A binder for this site on a chemotaxis protein from Burkholderiales faces a mixed chemical problem. Helices and loops bring nonpolar side chains, charged groups and exposed backbone close together, so covering the oily surface also means finding partners for polar groups that lose contact with water.

Target sequence: MNLDNAIQTHALWKVKLRSAIAKHEQLDLISLSRDDCCELGQWLHGEGKSSYGRLASHADCVHKHLAFHGEVAKVAKAVNARQFDVAERMLNGGTSYANASSALGVSFLQLRKEAGIYMHTHME

Starting nanobody (VHH) sequence: EVQLLESGGGEVQPGGSLRLSCAASGFTFSSYTMSWYRQAPGKQREWVSTINTYGSTGYAESVKGRFTISRDNAKNTLYLQMSSLRAEDTAVYYCAKRKDKNSFSISGDDAYWGQGTLVTVKP

Predicted complex (target, then binder):
């Protein structure tokens, strides 16, 4: 897995949450509130840490990802309470969800930039 | 070819204990969140417990304090220790693997299932 695949995998969360809202599902709130259950979380704590854990931008990604799961958990709580209109509005632009999602995306762009500089400097 | 084989079910008196096991194969067990579900006769399948790849656990309110989920990644085995069993715990218990690492629906549509093991708590 590479950084771009990690970012792309996590970008689908909004689609997954909208699908759960439309289908009136119940969500695994306990797992969603954690930063270590999803594919990106496993990468950040596994291969991503082995490859980039010396970079401050890796620690920032971990922090932003945990905060993002905090927002996902708020949406999931609304879904499980059958508050589907509330959950849908939580996913709109300008929300704390949108801000956390954007902050996570920015943190990965910075990690990719620093990883490119690090690899160039140390692999030659 | 995900394979999940539950065992350890049986008949037990109220207040008794059972330990369920699920032998898993056909995937990298340690990389997936695993769950137990149950289905009582005439009812919908319900979530019981989940354990993630880092050992964090969650439980349905109805089983908290009585059931303990665990995993042994070296043996590719999921466990459910059940204590203080009640008549309402009577059900077929299913081991479940999430279809992918980003599947978080409790409704179970996003899972591979075992064949189940029957737990009967006598009146």
């Amino acid at each position: 897995m590479n950084l771009d695949n990690a970012i792309q995998t996590h970008a689908l969360w909004k689609v997954k949450l909208r699908s759960a809202i439309a289908k009136h599902e119940q969500l695994d709130l306990i797992s969603l509130s954690r930063d270590d259950c999803c594919e990106l979380g496993q990468w950040l704590h596994g291969e991503g840490k082995s490859s980039y854990g010396r970079l401050a931008s890796h620690a920032d990604c971990v922090h932003k990802h945990l905060a993002f799961h905090g927002e996902v958990a708020k949406v999931a709580k609304a879904v499980n309470a059958r508050q589907f209109d509330v959950a849908e509005r939580m996913l709109n632009g300008g929300t704390s969800y949108a801000n956390a999602s954007s902050a996570l995306g920015v943190s990965f762009l910075q990690l990719r930039k620093e990883a490119g500089i690090y690899m160039h400097t140390h692999m030659e | 070819e995900v394979q999940l084989l539950e065992s350890g079910g049986g008949e037990v008196q109220p207040g008794g204990s059972l330990r369920l096991s699920c032998a898993a194969s056909g995937f990298t067990f340690s990389s997936y969140t695993m769950s137990w579900y149950r289905q009582a006769p005439g009812k919908q399948r319900e979530w019981v417990s989940t354990i993630n790849t880092y050992g964090s656990t969650g439980y349905a309110e109805s089983v908290k304090g009585r059931f303990t989920i665990s995993r042994d990644n070296a043996k590719n085995t999921l466990y459910l220790q059940m204590s203080s069993l009640r008549a309402e715990d009577t059900a077929v218990y299913y081991c479940a693997k999430r279809k992918d690492k980003n599947s978080f629906s409790i409704s179970g549509d996003d899972a591979y299932w075992g064949q189940g093991t029957l737990v009967t708590v006598k009146p």

Residues are numbered sequentially along each chain, without an antibody numbering scheme. Every structure and binding outcome described here is computed rather than measured.

The starting binder engages mainly through its third complementarity-determining loop, CDR3, with support from CDR1 and CDR2. Each design makes one or two changes to the template, meaning the best binder so far.

## Design 1: I106L

Binder I106, in CDR3, rests against target Q26, L27 and D28 and shares a backbone hydrogen bond with Q26. Introduced into the template, I106L produces a predicted gain in binding and is carried forward.

Leucine keeps the same contacts. Elsewhere, binder D100 gains a salt bridge to target K16, and binder F104 meets target D28. Moving the side-chain branch away from the backbone may help the loop settle.

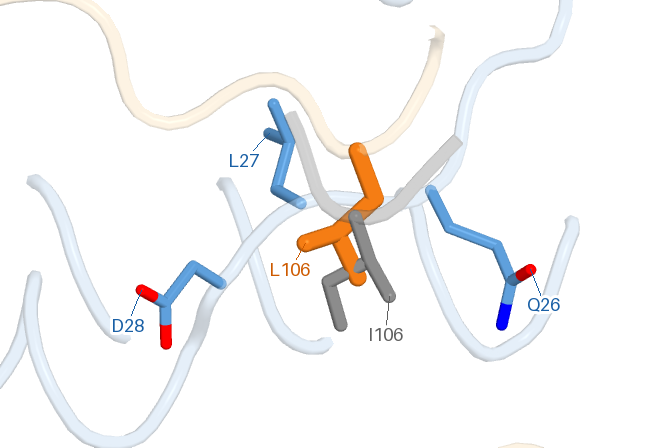
I106L beside target Q26, L27 and D28, with the old side chain in gray, the new one in orange and target residues in blue. The close-ups each come from a single predicted structure, whose polar contacts are dashed; the text goes by what most predictions agree on, which may be fewer bonds.

## Design 2: N102E

Binder N102, in CDR3, hydrogen-bonds to the backbone and side chain of target E39. If N102E is introduced, predicted binding stays about the same, and the template stands.

Glutamate keeps the bond to the target E39 backbone, contacts target T9 and adds hydrogen bonds to target W13 and K16. These gains may be offset by its like charge near E39 and the loss of binder D100's salt bridge.

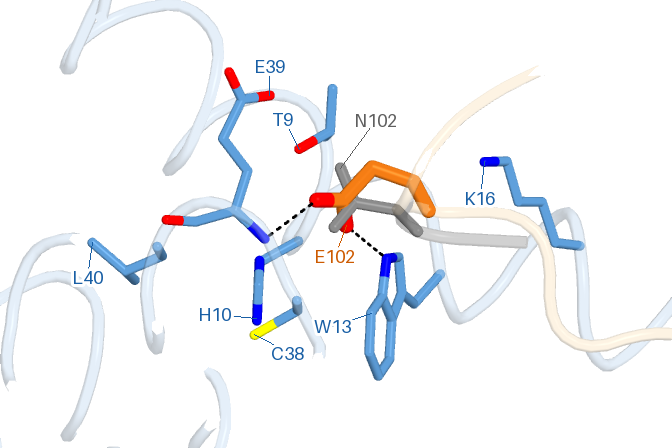
N102E among target T9, W13, K16 and E39.

## Design 3: K101F and F104H

In CDR3, binder K101 lies against target E39 and Q42, hydrogen-bonding to the latter. Binder F104 contacts target W13, D28, S31, L32, C37 and C38. Together, K101F and F104H are predicted to weaken binding greatly and are dropped.

The complex cannot be modelled reliably, so its contacts are unknown. Removing a positive charge near target E39 or placing a polar ring against nonpolar residues could each contribute.

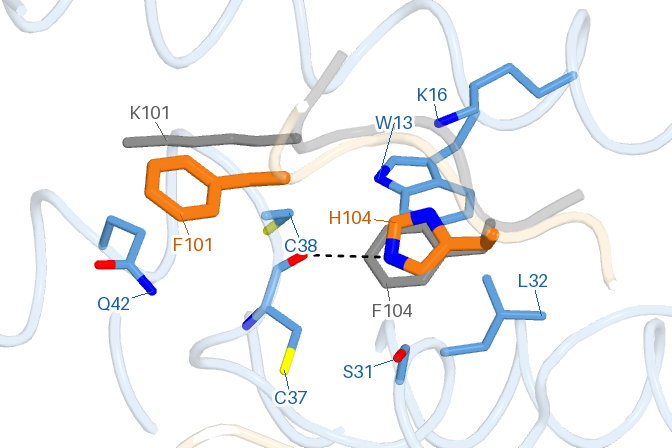
K101F and F104H with target W13, L32, C37, C38 and Q42.

## Design 4: N102Q

N102Q lengthens the binder amide that hydrogen-bonds to target E39 by one carbon. The variant shows poorer predicted binding and is not kept.

Glutamine lies against target T9, W13 and K16 and bonds to the T9 backbone. The extra length apparently carries the amide away from target E39 without adequate compensation.

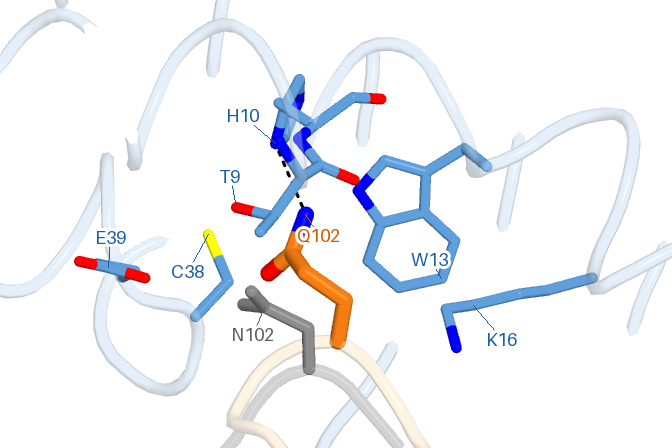
N102Q near target T9, W13, K16 and E39.

## Design 5: N102S

N102S replaces the same amide, the partner of target E39, with a short hydroxyl side chain. The modelled complex is likely looser than the template's, so asparagine stays.

Serine retains only the bond to the target E39 backbone. That bond alone seems insufficient, since asparagine and glutamate both supplement it with other contacts.

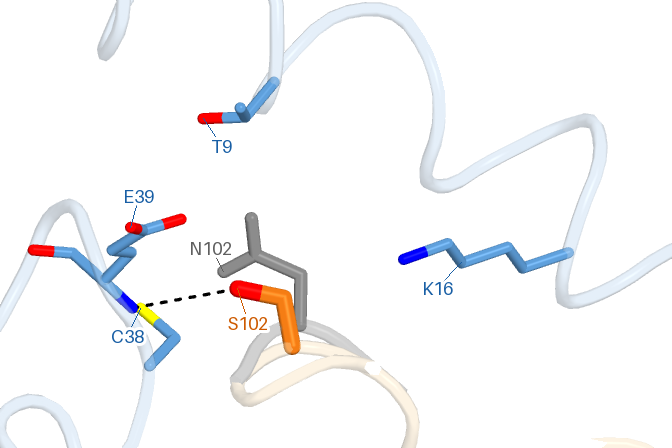
N102S with target T9, K16, C38 and E39.

## Design 6: T53P and T57V

In CDR2, binder T53 grazes target C37 and Q42, and binder T57 just reaches target I30. Introduced together, T53P and T57V produce a predicted gain in binding, and both enter the template.

The new residues remain peripheral, while binder Y54 shifts its hydrogen bond from the side chain of target D36 to its backbone. Proline may stiffen the loop favorably, but the contacts explain little and neither change is tested alone.

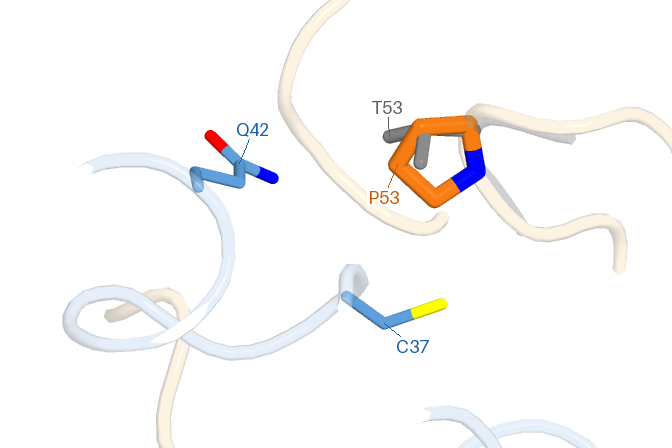
T53P beside target C37 and Q42.

## Design 7: L106I

Binder L106 contacts target Q26, L27 and D28. If L106I restores the starting residue, the prediction is impaired binding, so leucine remains.

Isoleucine keeps the backbone bond to target Q26 but loses target L27, and binder Y54 loses contact with target R34. As in design 1, leucine's shape appears to suit this stretch better.

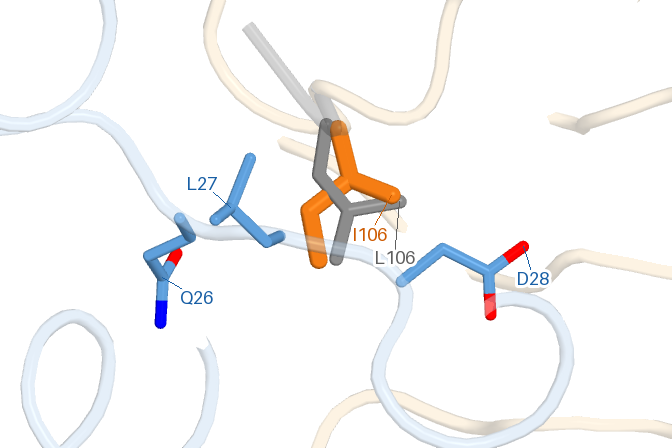
L106I against target Q26, L27 and D28.

## Design 8: L106N

L106N puts a polar amide where leucine covers target Q26, L27 and D28. The change is predicted to weaken binding and is set aside.

The backbone bond to target Q26 survives, but the side-chain packing disappears, as does binder F104's contact with target D28. Asparagine branches like leucine, which suggests that nonpolar character matters as well as shape.

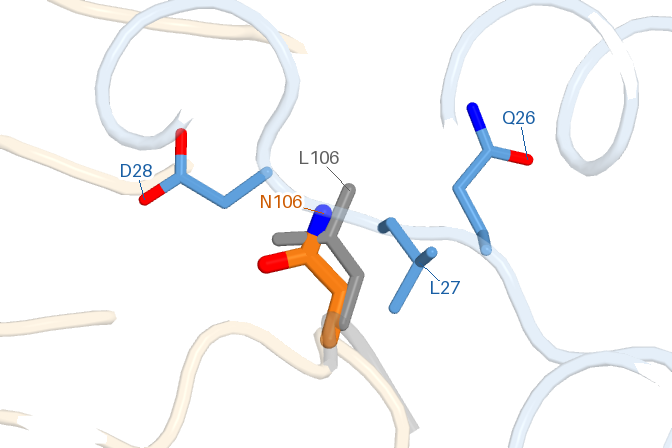
L106N alongside target Q26, L27 and D28.

## Design 9: R98Y and F104T

Binder R98, in CDR3, forms a salt bridge with target D28, while binder F104 occupies the patch around target W13 and L32. The variant with R98Y and F104T shows much poorer predicted binding and is discarded.

Tyrosine only brushes target D28. Threonine contacts target W13, K16 and L32 and keeps a backbone bond to D28. The lost salt bridge and a hydroxyl in nonpolar surroundings are both plausible costs, which this pair cannot separate.

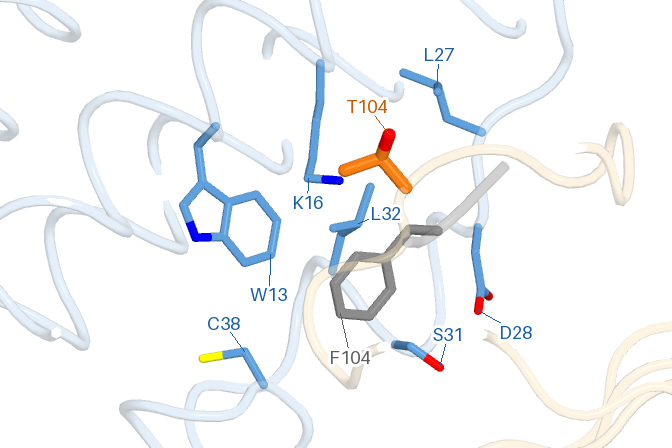
F104T among target W13, K16, D28 and L32.

## Design 10: F104W and L106F

F104W and L106F enlarge the binder residues that sit against target W13 and L32 and along target Q26 to D28, respectively. The modelled complex is likely far looser than the template's, and neither change is kept.

Both backbone hydrogen bonds persist. Tryptophan reaches target K16, L17 and L27 but leaves S31, C37 and C38, and phenylalanine no longer packs against target Q26. The combined bulk may seat the loop less well.

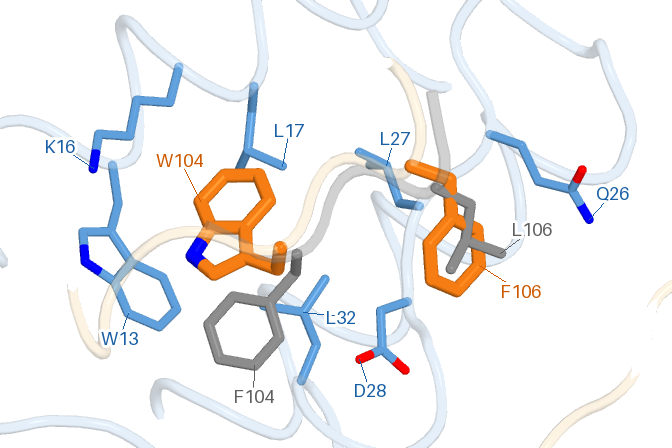
F104W and L106F with target W13, L17, Q26, L27 and L32.

## Design 11: N102V

N102V removes the binder amide that hydrogen-bonds to target E39. Introduced into the template, it produces a large predicted loss in binding and is dropped.

Valine instead meets target W13, S31, L32 and C38 in a shifted pose, while binder R98 and K101 lose packing against target D28 and E39, respectively. A side chain unable to hydrogen-bond probably leaves this part of CDR3 unanchored.

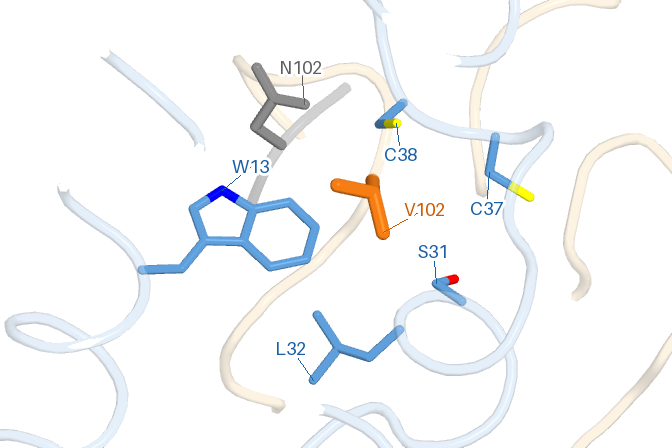
N102V near target W13, S31, L32 and C38, with the old binder laid onto the new pose.

## Design 12: Y54D and L106Y

Binder Y54 contacts target R34, D36 and C37 and bonds to the D36 backbone, while binder L106 covers target Q26 to D28. If Y54D and L106Y are introduced, the prediction is severe impairment, and the template stands.

No dependable arrangement of the complex emerges. Aspartate might repel target D36, and tyrosine might be too bulky for leucine's place.

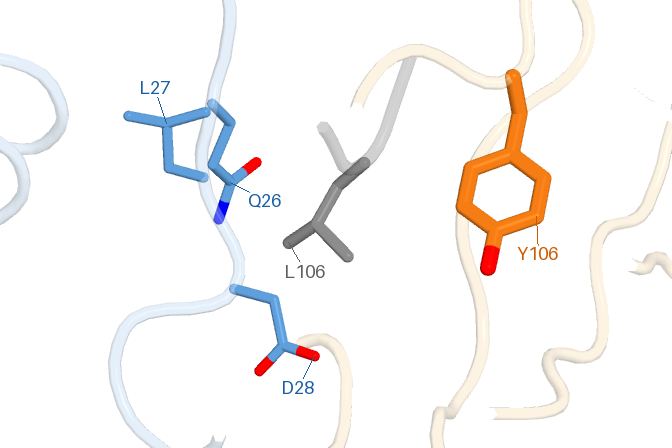
L106Y beside target Q26, L27 and D28, with the variant laid onto the earlier design's pose.

## Design 13: F104V

F104V removes the binder ring that contacts target W13, D28, S31, L32, C37 and C38. The change is predicted to strengthen binding and joins the template.

Valine sits against target W13, K16, L17 and L32 and keeps the backbone bond to D28. Binder P53 now meets target C37, and binder N102 meets target W13 while losing its bond to the E39 side chain. A compact nonpolar residue may let its neighbors fit better. Threonine has a similar shape, which points to polarity or R98Y, more than size, as the cost in design 9.

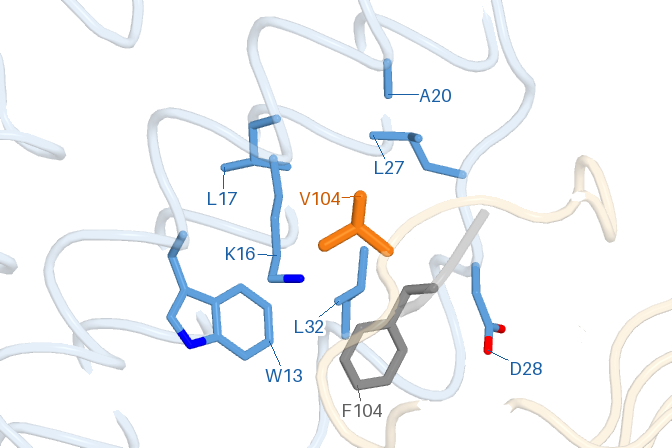
F104V among target W13, K16, L17 and L32.

## Design 14: T50V and Y54F

In CDR2, binder T50 scarcely reaches target D28, while binder Y54 rests on target R34 and D36 and bonds to the D36 backbone. The variant with T50V and Y54F shows poorer predicted binding and is not retained.

The pose shifts, placing valine against target I30 and R34 and phenylalanine against target Q42, H45 and G46. Binder S31 loses its backbone bond to target Q42. Both changes remove a hydroxyl, and either could prompt the rearrangement.

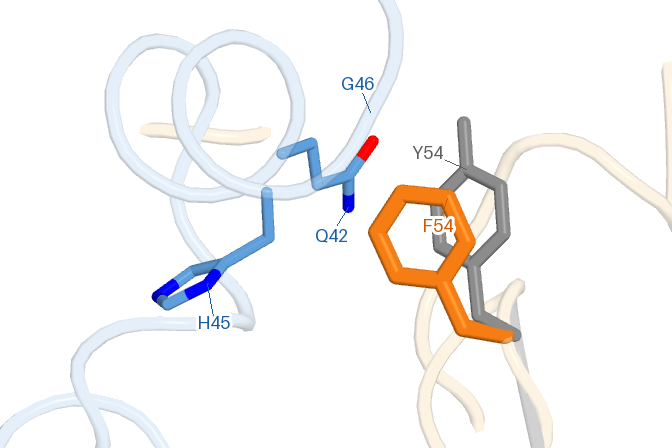
Y54F near target Q42, H45 and G46, with the old binder laid onto the new pose.

## Design 15: S105F

Binder S105, in CDR3, hydrogen-bonds to target E25. The complex bearing S105F is expected to be far looser than the template's, so serine stays.

The binder's placement is too uncertain to assign contacts. Phenylalanine cannot make serine's hydrogen bond, and its ring may disrupt the backbone pairing on either side.

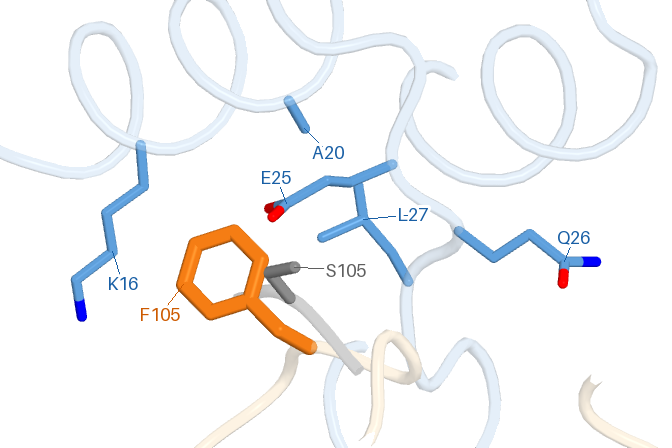
S105F with target K16, A20, E25, Q26 and L27.

## Design 16: T50N

T50N places an amide at a binder position that has only glancing contact with target D28. Introduced into the template, it produces a large predicted loss in binding and is discarded.

Asparagine merely grazes target I30 and R34, yet binder P53 loses target C37 and binder Y54 loses its bond to the target D36 backbone. Threonine may therefore matter indirectly, by positioning CDR2.

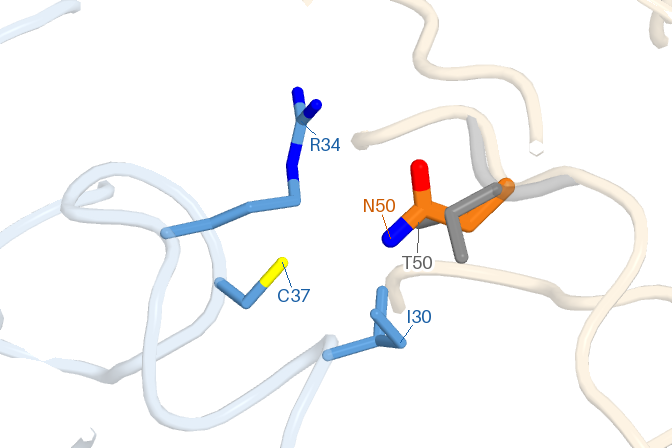
T50N near target I30, R34 and C37, with the old binder laid onto the new pose.

## Design 17: P53S and K101G

Binder P53 rests on target C37, and binder K101 contacts target E39 and hydrogen-bonds to target Q42. If P53S and K101G are introduced, predicted binding falls sharply, and neither is kept.

Serine makes no stable target contact, and glycine only skims target C37 and C38. Binder S31 and D100 also lose their bonds to target Q42 and K16, respectively. Lost contacts and greater flexibility in either loop could account for the decline.

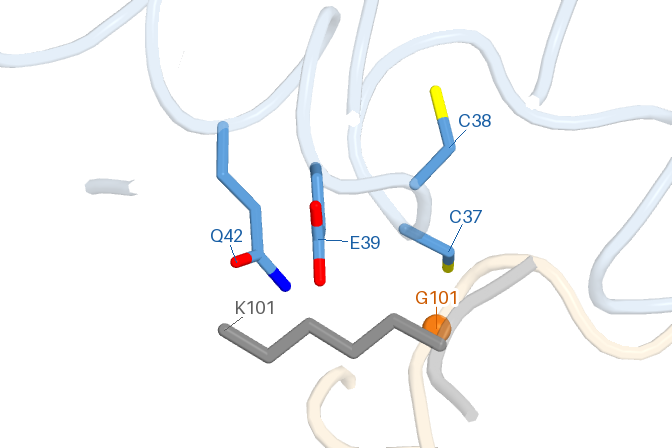
K101G beside target C37, C38, E39 and Q42.

## The final template

The best binder is design 13, which carries T53P, T57V, F104V and I106L and is predicted to bind far better than the starting nanobody.

Final sequence: EVQLLESGGGEVQPGGSLRLSCAASGFTFSSYTMSWYRQAPGKQREWVSTINPYGSVGYAESVKGRFTISRDNAKNTLYLQMSSLRAEDTAVYYCAKRKDKNSVSLSGDDAYWGQGTLVTVKP

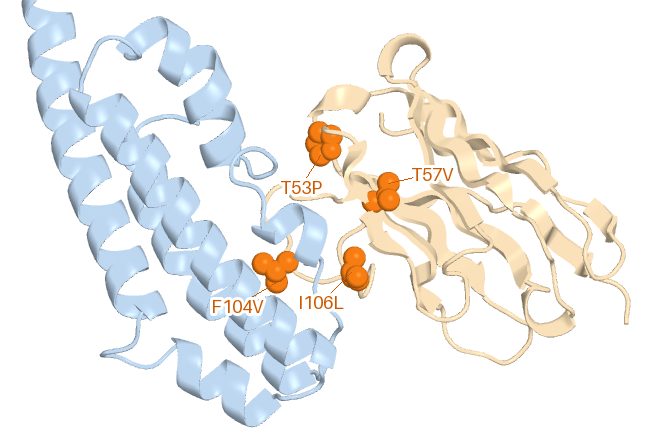
The whole final complex, with the target in pale blue, the binder in pale orange and the side chains that differ from the start as orange spheres.

## What this target wants from a binder

The predictions favor a CDR3 whose backbone pairs with target D28 and Q26 through binder positions 104 and 106. Nonpolar side chains of suitable shape accompany this pairing: valine outperforms phenylalanine at 104, against target W13, L17 and L32, and leucine outperforms isoleucine and asparagine at 106.

Around this core, the favored design matches polar groups to partners. Binder R98 and D100 form salt bridges with target D28 and K16, while binder K101 and S105 hydrogen-bond to target Q42 and E25. Binder position 102 does best when it bonds to the target E39 backbone and makes a further contact, as asparagine and glutamate do. In CDR2, the predictions favor keeping T50, placing Y54 against target R34 and D36, and combining P53 with V57.

The predictions argue against valine, serine or glutamine at binder position 102, phenylalanine at 105, asparagine at 50, and enlarging 104 and 106 together. Replacing binder Y54, R98 or K101 also looks risky, although that evidence comes only from paired changes.